Interviewer: What is the target?

Designer: It is a molluscan methylated-DNA--protein-cysteine methyltransferase, possibly just one domain, from a family of DNA repair proteins. The site combines a helix, neighbouring strands and several loops. All the structures and binding outcomes here are computed, not measured.

Interviewer: The target's sequence is: MKGRKLVCQSGPTNTYVVSTPIGDMEIVSCPRGLHSLQQMAPNDQDFTPSPGTKVAVKSQLYQDNGYTYKPAVLCVQWLQHYFAADKSNLHSSPPVCASVYQLGTFTETVWRTLQSKVTFGQVISYGSLASLCGSARACRAVGLAMRNNPISLIMPCHRVIQSGGKVGNYSGGQKNKIKVWLLEHEGAEV

Our starting design, a 64-residue minibinder, is: QSKSKEVQEATKTAQKLALLLINGEEIDEKALKKLIKDLKKVLKEHADDPEINFQFKQALDVFQ

Predicted complex (target, then binder):
């Protein structure tokens, strides 16, 4: 049974393009929280990491009401700490708008469990995450939740790997250069 | 209808300081305290204007 999709009632969203070591990322935010944090195209084949790239706002796609929303400010600051490997400042993540969640679904449980239980430098298998979410047999549903993740890095789907240490799909394919880079950045033992 | 110069000036300063903040640049503490005071003053003086209330509450939330 599909969960209930909430409609955002907090006001208009604004969109920001942010430079990062893994390429440009797009933040979409309302006044209450993030709606998305995702890498902008192109795909993994063109990926060239740039560790020295400063995390900074490059553009706002539309003039907002003249102000930057606080969740977007917190998101950029969180990204700065993440790419600096400043672990002590990562446990206070930016708020996510309630409209992002599909309330009462297994997907919601997976996203919340992953975010709370699998921290910087840790990894988990699809099967172990499924077990933590109360359904050890639901590996395919965990995989779908990872593919549909709207809030990259903060909901750390890149930390979900196959049993035996294999890096699984992250952006839709076995060549997940960005996922490998993120895990190495975090010092994860794969 | 044009907004007052007070509203326009506070908006401009808030936009400038918000960009410094989001990009991790230093903000003069005196300028920040003045901006917060000015934002609160505008909210009080324009309590009946929903557009000003929305905009300035969002701006104040960024800096507090």
């Amino acid at each position: 049974m599909k969960g209930r999709k909430l409609v955002c009632q907090s006001g208009p969203t604004n969109t920001y393009v942010v430079s990062t070591p893994i390429g440009d990322m797009e933040i979409v935010s309302c006044p209450r929280g993030l709606h998305s944090l995702q890498q902008m195209a192109p795909n993994d084949q063109d990926f060239t990491p740039s560790p020295g790239t400063k995390v900074a706002v490059k553009s706002q796609l539309y003039q907002d009401n003249g102000y930057t929303y606080k969740p977007a400010v917190l998101c950029v600051q969180w990204l700065q700490h993440y790419f600096a490997a400043d672990k002590s400042n990562l446990h206070s993540s930016p708020p996510v708008c309630a409209s992002v969640y599909q309330l009462g679904t297994f997907t919601e449980t997976v996203w919340r469990t992953l975010q709370s239980k699998v921290t910087f430098g840790q990894v988990i298998s699809y099967g172990s995450l499924a077990s933590l979410c109360g359904s050890a047999r639901a590996c395919r549903a965990v995989g779908l939740a990872m593919r549909n993740n709207p809030i990259s890095l903060i909901m750390p789907c890149h930390r979900v790997i196959q049993s035996g240490g294999k890096v699984g799909n992250y952006s839709g394919g076995q060549k997940n250069k960005i996922k490998v880079w993120l895990l190495e950045h975090e010092g994860a033992e794969v | 209808q044009s907004k007052s110069k007070e509203v326009q000036e506070a908006t401009k300063t808030a936009q400038k300081l918000a960009l410094l903040l989001i990009n991790g640049e230093e903000i003069d503490e005196k300028a920040l305290k003045k901006l917060i005071k000015d934002l609160k003053k505008v909210l009080k003086e324009h309590a009946d204007d929903p557009e000003i209330n929305f905009q300035f509450k969002q701006a104040l939330d960024v800096f507090q």

How do they meet?

Designer: From the binder's first helix, Ile22 rests against the target's Val57, Val73 and Val76, and Asn23 hydrogen-bonds to the backbone of Val57. From its third helix, Phe54 lies against the target's Gly11, Pro12 and Pro31, while nearby residues cover the stretch from Asn65 to Lys70.

Interviewer: Each change I name is in the binder, and each variant is compared with the working design, the best so far. What does phenylalanine 56 to tyrosine do?

Designer: Predicted binding is about the same. Both rings lie against the target's Tyr67, and the new hydroxyl adds a hydrogen bond to it, with no evident benefit. Phe56 stays.

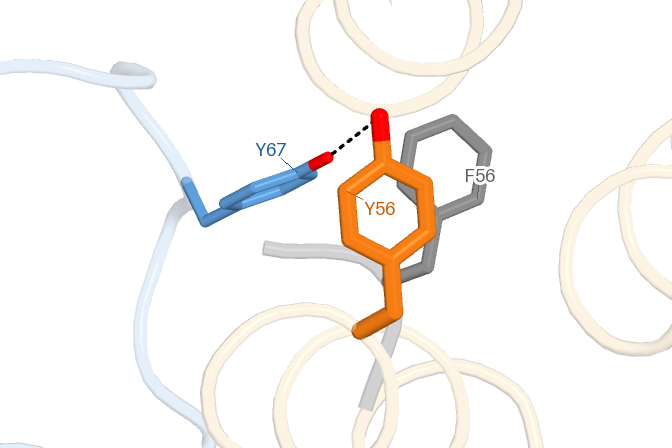
Phenylalanine 56 to tyrosine beside target Tyr67, with the old side chain gray, the new one orange and target residues blue. Throughout, dashed lines are the polar contacts of just the one model drawn; the discussion ignores those that don't recur across predictions.

Interviewer: And isoleucine 22 to proline?

Designer: That variant is predicted to bind far more weakly, and has no reliable placement on the target. Ile22 fits against three target valines. Proline offers less hydrophobic reach and lacks the backbone NH a helix uses, so it may spoil both the packing and the local structure.

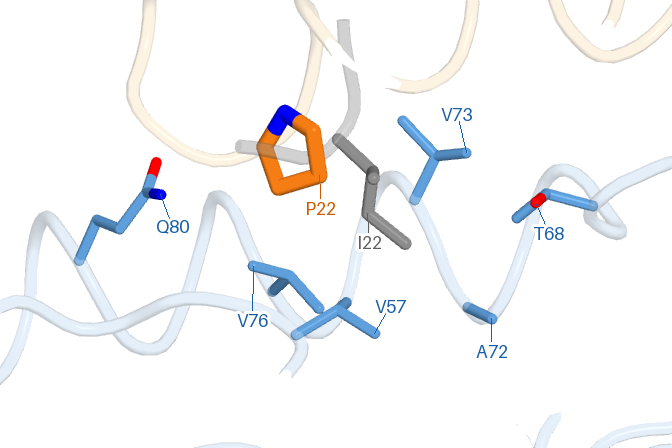
Isoleucine 22 to proline, overlaid on the earlier pose, near target Val57, Val73 and Val76.

Interviewer: Suppose we combine asparagine 23 to arginine, phenylalanine 56 to leucine and alanine 59 to glycine.

Designer: The result is a far poorer predicted binder, with no dependable pose. The original residues supply the bond to the target's Val57 backbone and packing against its Tyr67. Glycine can also loosen a helix, but the three effects cannot be separated.

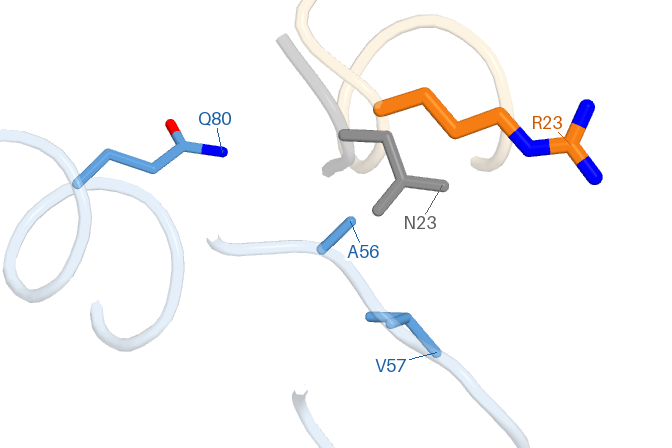
Asparagine 23 to arginine, overlaid on the earlier pose, near target Ala56 and Val57.

Interviewer: What about glutamine 58 to asparagine?

Designer: It is expected to enhance affinity, and this variant becomes the working design. Both amides sit against the target's Pro31 and Tyr69, so the contacts don't explain the gain. Perhaps the shorter side chain fits with less loss of freedom.

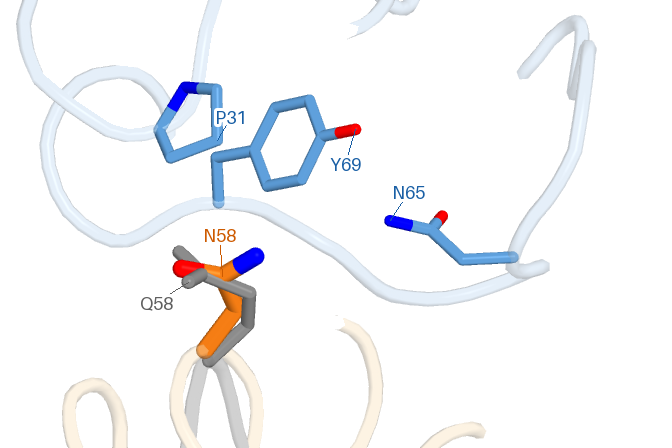
Glutamine 58 to asparagine beside target Pro31 and Tyr69.

Interviewer: At the same position, what does asparagine 58 to glutamate give?

Designer: A variant predicted to bind much more weakly. Glu58 keeps the target's Pro31 and forms a salt bridge with its Arg32, but loses Tyr69. The ion pair apparently cannot repay the lost packing or the cost of bringing a charge into this spot. Asn58 stays.

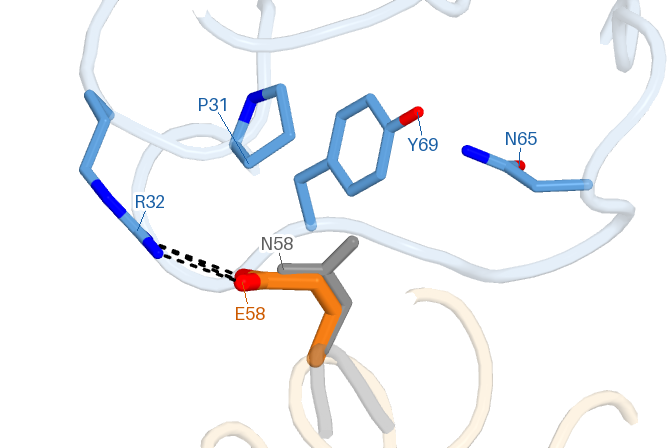
Asparagine 58 to glutamate among target Pro31, Arg32 and Tyr69.

Interviewer: Take glutamine 15 to lysine, leucine 21 to valine and glycine 24 to serine.

Designer: This is a better predicted binder, and all three changes carry forward. Lys15 lies against the target's Gly66 as glutamine does, and Val21 only grazes Val73, where leucine packs. Ser24, in a loop, adds a hydrogen bond to the target's Gln80. The binder's Ile22 also gains Tyr16 and Ala72, while its Val62 loses Tyr69. The new bond and fuller packing may both help, though no change is isolated.

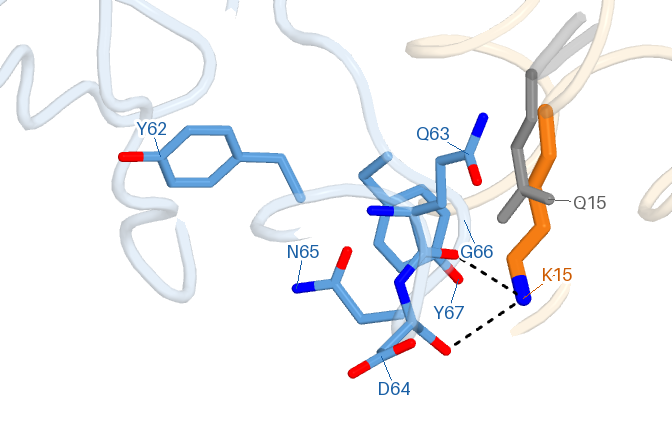
Glutamine 15 to lysine beside the target loop from Tyr62 to Tyr67.

Interviewer: How about alanine 18 to leucine, isoleucine 22 to histidine, serine 24 to alanine and phenylalanine 54 to leucine?

Designer: Together they are expected to reduce affinity sharply, and the binder's position becomes uncertain. Histidine brings a polar ring to a hydrophobic patch, and alanine cannot make serine's bond to the target's Gln80. Leu18 may crowd the target's Thr68, and Leu54 offers its prolines no flat ring. Any of these could contribute.

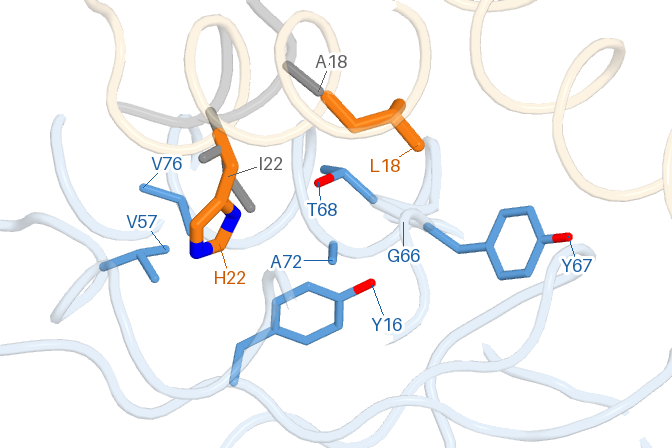
Isoleucine 22 to histidine and alanine 18 to leucine, overlaid on the earlier pose, near target Tyr16, Val57, Thr68 and Val76.

Interviewer: And lysine 15 to tyrosine, glutamate 26 to proline, asparagine 53 to valine and glutamine 64 to asparagine?

Designer: That variant is predicted to bind far more tightly and becomes the working design. Tyr15 lies against the target's Gln63 and Asp64 instead of Gly66, and the binder's Asn58 now packs against Gly66 and hydrogen-bonds to its backbone. Pro26 and Val53 make no lasting target contact. The binder also gives up a backbone bond from position 64 to Lys70, and Gln55's packing on Tyr67. A better fit around the target loop is plausible, but the credit belongs to the group.

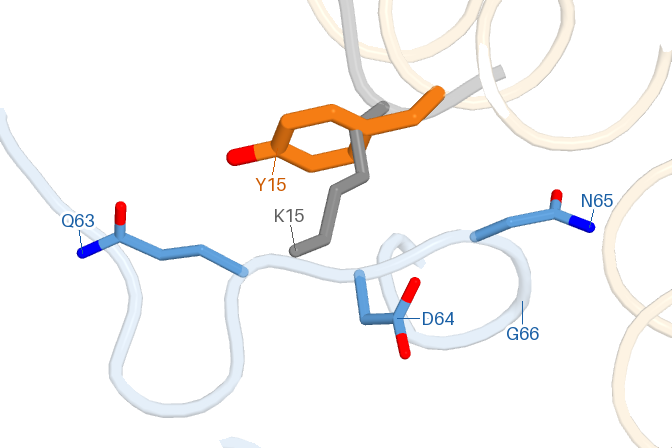
Lysine 15 to tyrosine beside target Gln63, Asp64 and Gly66.

Interviewer: What happens with alanine 59 to leucine?

Designer: It makes a much poorer predicted binder. Ala59 only brushes the target's Asn65 and Gly66. Leucine packs against Gly66, and the binder's Gln55 gains a bond to the Asn65 backbone. However, Asn58 loses its hold on Gly66 and Ile22 loses the target's Thr68, which suggests the extra bulk disturbs the fit.

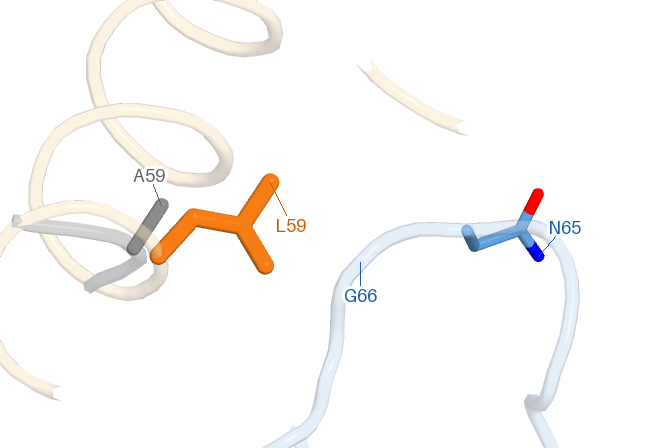
Alanine 59 to leucine beside target Asn65 and Gly66.

Interviewer: And alanine 59 to phenylalanine?

Designer: This is also expected to reduce affinity greatly. The ring packs against the target's Gly66 with no evident losses elsewhere, so the contacts alone don't account for it. There may be too little room beside that loop.

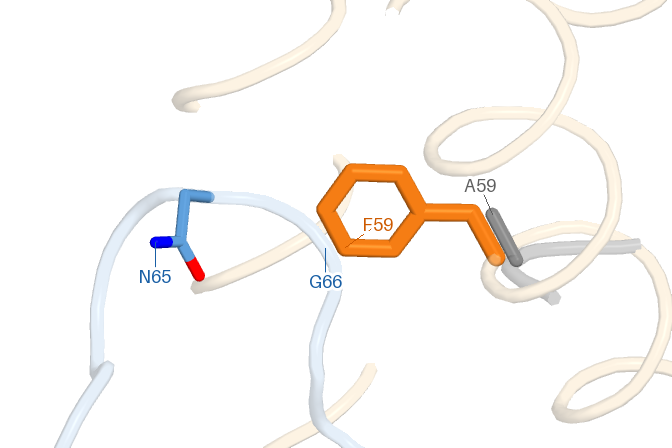
Alanine 59 to phenylalanine beside target Asn65 and Gly66.

Interviewer: Consider alanine 14 to histidine, leucine 19 to phenylalanine and isoleucine 22 to valine.

Designer: The variant is predicted to bind far more weakly, in a shifted pose. His14 reaches the target's Thr68, and Phe19 its Tyr16, Val57 and Gln60. Val22 keeps Val73 and Val76 and gains a backbone bond to Gln80, but loses the rest of isoleucine's patch. The binder's Phe54 loses Pro12, Tyr67 and Tyr69. The new contacts seem a poor exchange for those two hydrophobic anchors.

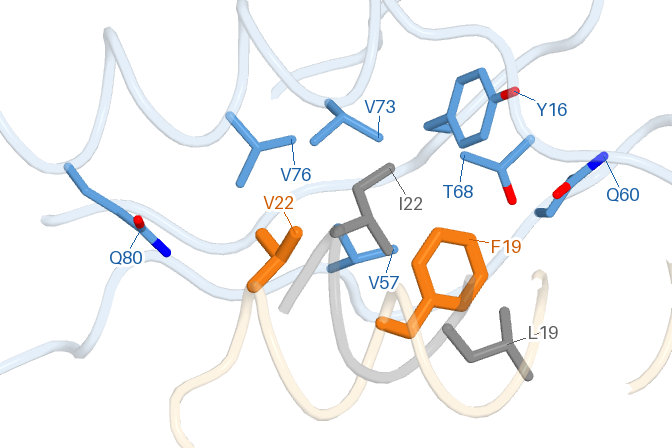
Isoleucine 22 to valine and leucine 19 to phenylalanine near target Tyr16, Val57, Val73 and Val76.

Interviewer: What of alanine 18 to glutamine, leucine 19 to phenylalanine, phenylalanine 56 to glycine and aspartate 61 to lysine?

Designer: They give a far poorer predicted binder. Gln18 bonds to the target's Thr68 backbone and Phe19 meets Val57, but Lys61 hardly reaches the target's Lys70, where Asp61 packs and makes a backbone bond. The binder's Phe54 loses both target tyrosines, and Asn58 its bond to Gly66. Like charges and a glycine within a helix may each play a part.

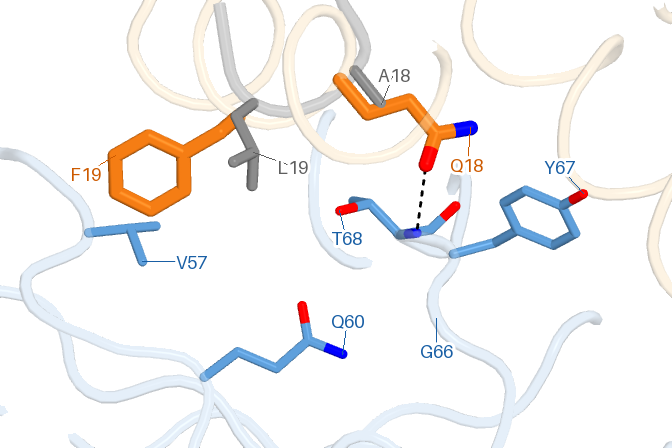
Alanine 18 to glutamine and leucine 19 to phenylalanine near target Val57, Gln60 and Thr68.

Interviewer: What about asparagine 23 to aspartate alone?

Designer: It is expected to reduce affinity severely, leaving no trustworthy pose. Asn23 rests on the target's Ala56 and bonds to the Val57 backbone. Aspartate is nearly the same shape, but it is charged and its side chain cannot donate a hydrogen bond, so the amide probably matters.

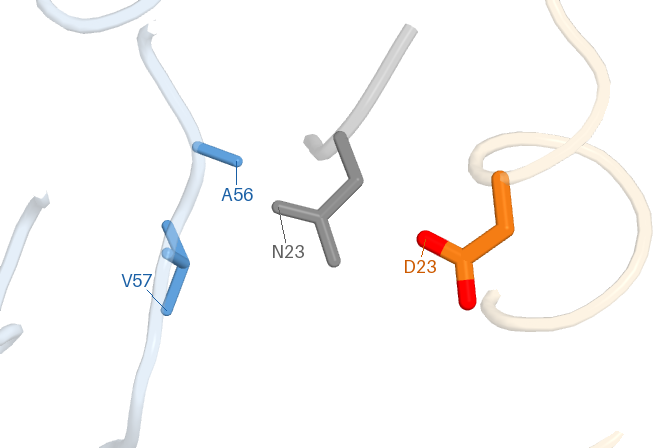
Asparagine 23 to aspartate, overlaid on the earlier pose, beside target Ala56 and Val57.

Interviewer: How does alanine 59 to tyrosine fare?

Designer: It is predicted to bind more weakly, though the drop is smaller than with leucine or phenylalanine. Tyr59 packs against the target's Asn65 and Gly66 and hydrogen-bonds to both backbones. Those bonds may partly offset the cost of its bulk. Ala59 stays.

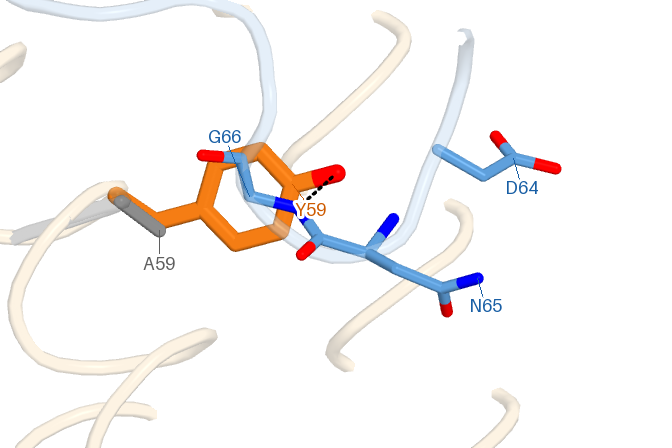
Alanine 59 to tyrosine beside target Asp64, Asn65 and Gly66.

Interviewer: And aspartate 61 to tryptophan?

Designer: That is a much poorer predicted binder. Tryptophan spreads over the target's Lys70, Val73 and Leu74, but the backbone bond to Lys70 disappears and the pose moves. The binder's Ile22 loses Tyr16, Val57 and Thr68, so extra packing here seems to unseat the other helix.

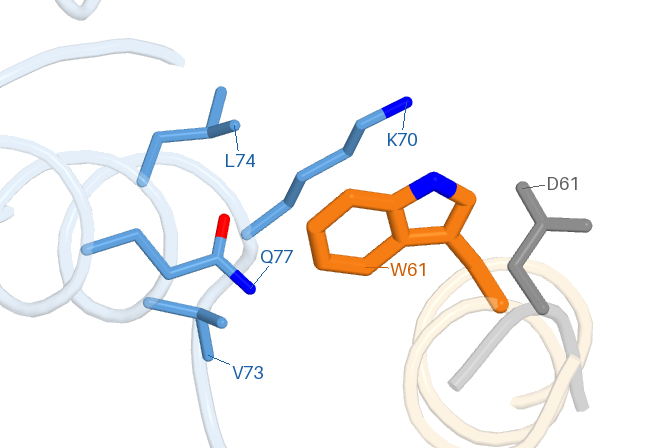
Aspartate 61 to tryptophan, with the old binder overlaid on the new pose, near target Lys70, Val73 and Leu74.

Interviewer: Take leucine 19 to tyrosine, isoleucine 22 to glutamate and phenylalanine 54 to tyrosine.

Designer: The combination is predicted to bind much more weakly, and no placement is convincing. A charge in Ile22's hydrophobic patch is a likely cause. Still, Tyr19 adds bulk near the target's Gln60 and Thr68, and Tyr54 adds a hydroxyl among its prolines and tyrosines, so the blame is uncertain.

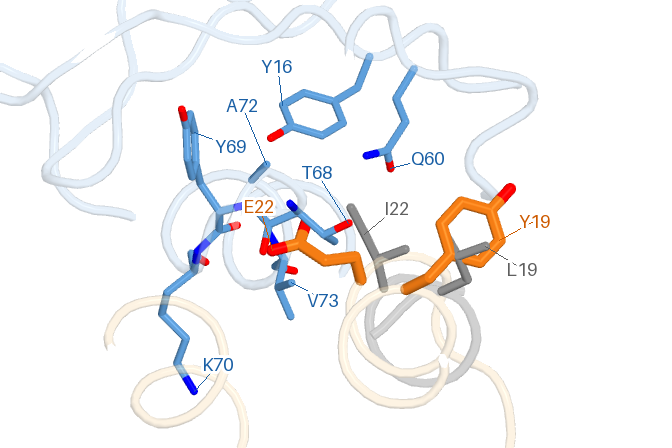
Isoleucine 22 to glutamate and leucine 19 to tyrosine, overlaid on the earlier pose, near target Tyr16, Gln60, Thr68 and Val73.

Interviewer: What comes of tyrosine 15 to glutamine, proline 50 to glutamate and alanine 59 to phenylalanine?

Designer: They are expected to reduce affinity greatly. Gln15 trades packing on the target's Gln63 and Asp64 for a bond to its Asn65 backbone. Phe59 skims Tyr67, position 50 stays off the interface, and the binder's Asn58 loses Gly66. Since Phe59 alone gives a large drop, this says little about the other two changes.

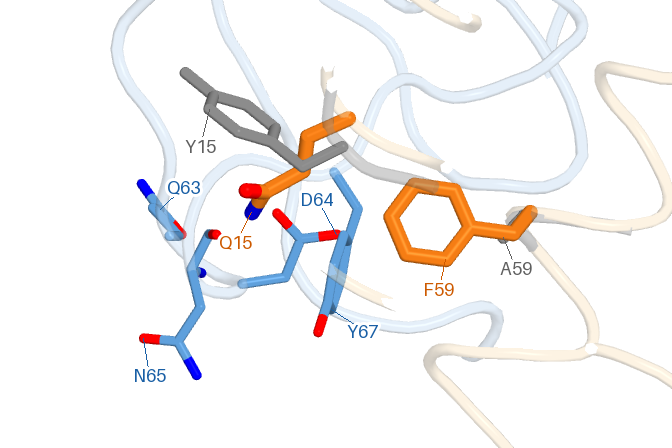
Tyrosine 15 to glutamine and alanine 59 to phenylalanine near target Gln63, Asp64, Asn65 and Tyr67.

Interviewer: And leucine 19 to valine, phenylalanine 54 to methionine and valine 62 to serine?

Designer: This is a far poorer predicted binder, without a credible pose. Flexible methionine replaces the ring lying against the target's Pro12, Pro31, Tyr67 and Tyr69, and polar serine replaces a hydrophobic contact with Val73. Leu19 has only glancing contacts to lose, but none of the changes is isolated.

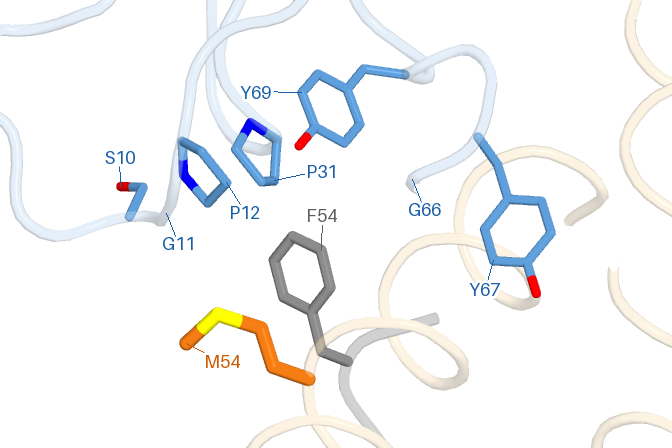
Phenylalanine 54 to methionine, overlaid on the earlier pose, among target Pro12, Pro31, Tyr67 and Tyr69.

Interviewer: Which design comes out best overall?

Designer: The one carrying Tyr15, Val21, Ser24, Pro26, Val53, Asn58 and Asn64. It is predicted to bind far more tightly than the start, with a confidently modelled interface.

Its sequence is: QSKSKEVQEATKTAYKLALLVINSEPIDEKALKKLIKDLKKVLKEHADDPEIVFQFKNALDVFN

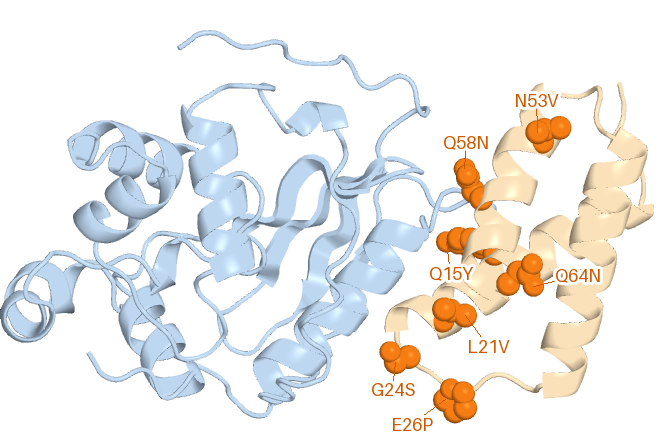
The final complex, with the target pale blue, the binder pale orange and side chains that differ from the start as orange spheres.

Interviewer: So what does this target want from a binder?

Designer: The predictions favor two hydrophobic anchors: Ile22 in the patch around the target's Tyr16, Val57, Val73 and Val76, and Phe54 against its Pro12, Pro31, Tyr67 and Tyr69, although Phe54 is only ever changed alongside other residues. They favor short, neutral amides at binder positions 23 and 58, bonding to the backbones of the target's Val57 and Gly66. They also favor a small alanine at 59 and aspartate at 61, beside the target's Lys70. Tyr15 on the target's loop and Ser24 near its Gln80 belong to favorable combinations, without individual proof.

They argue against proline at 22, and probably polar residues there, against negative charge at 23 or 58, and against bulk at 59 or 61. An added hydrogen bond, salt bridge or large side chain often brings no predicted gain here, especially when it costs existing contacts.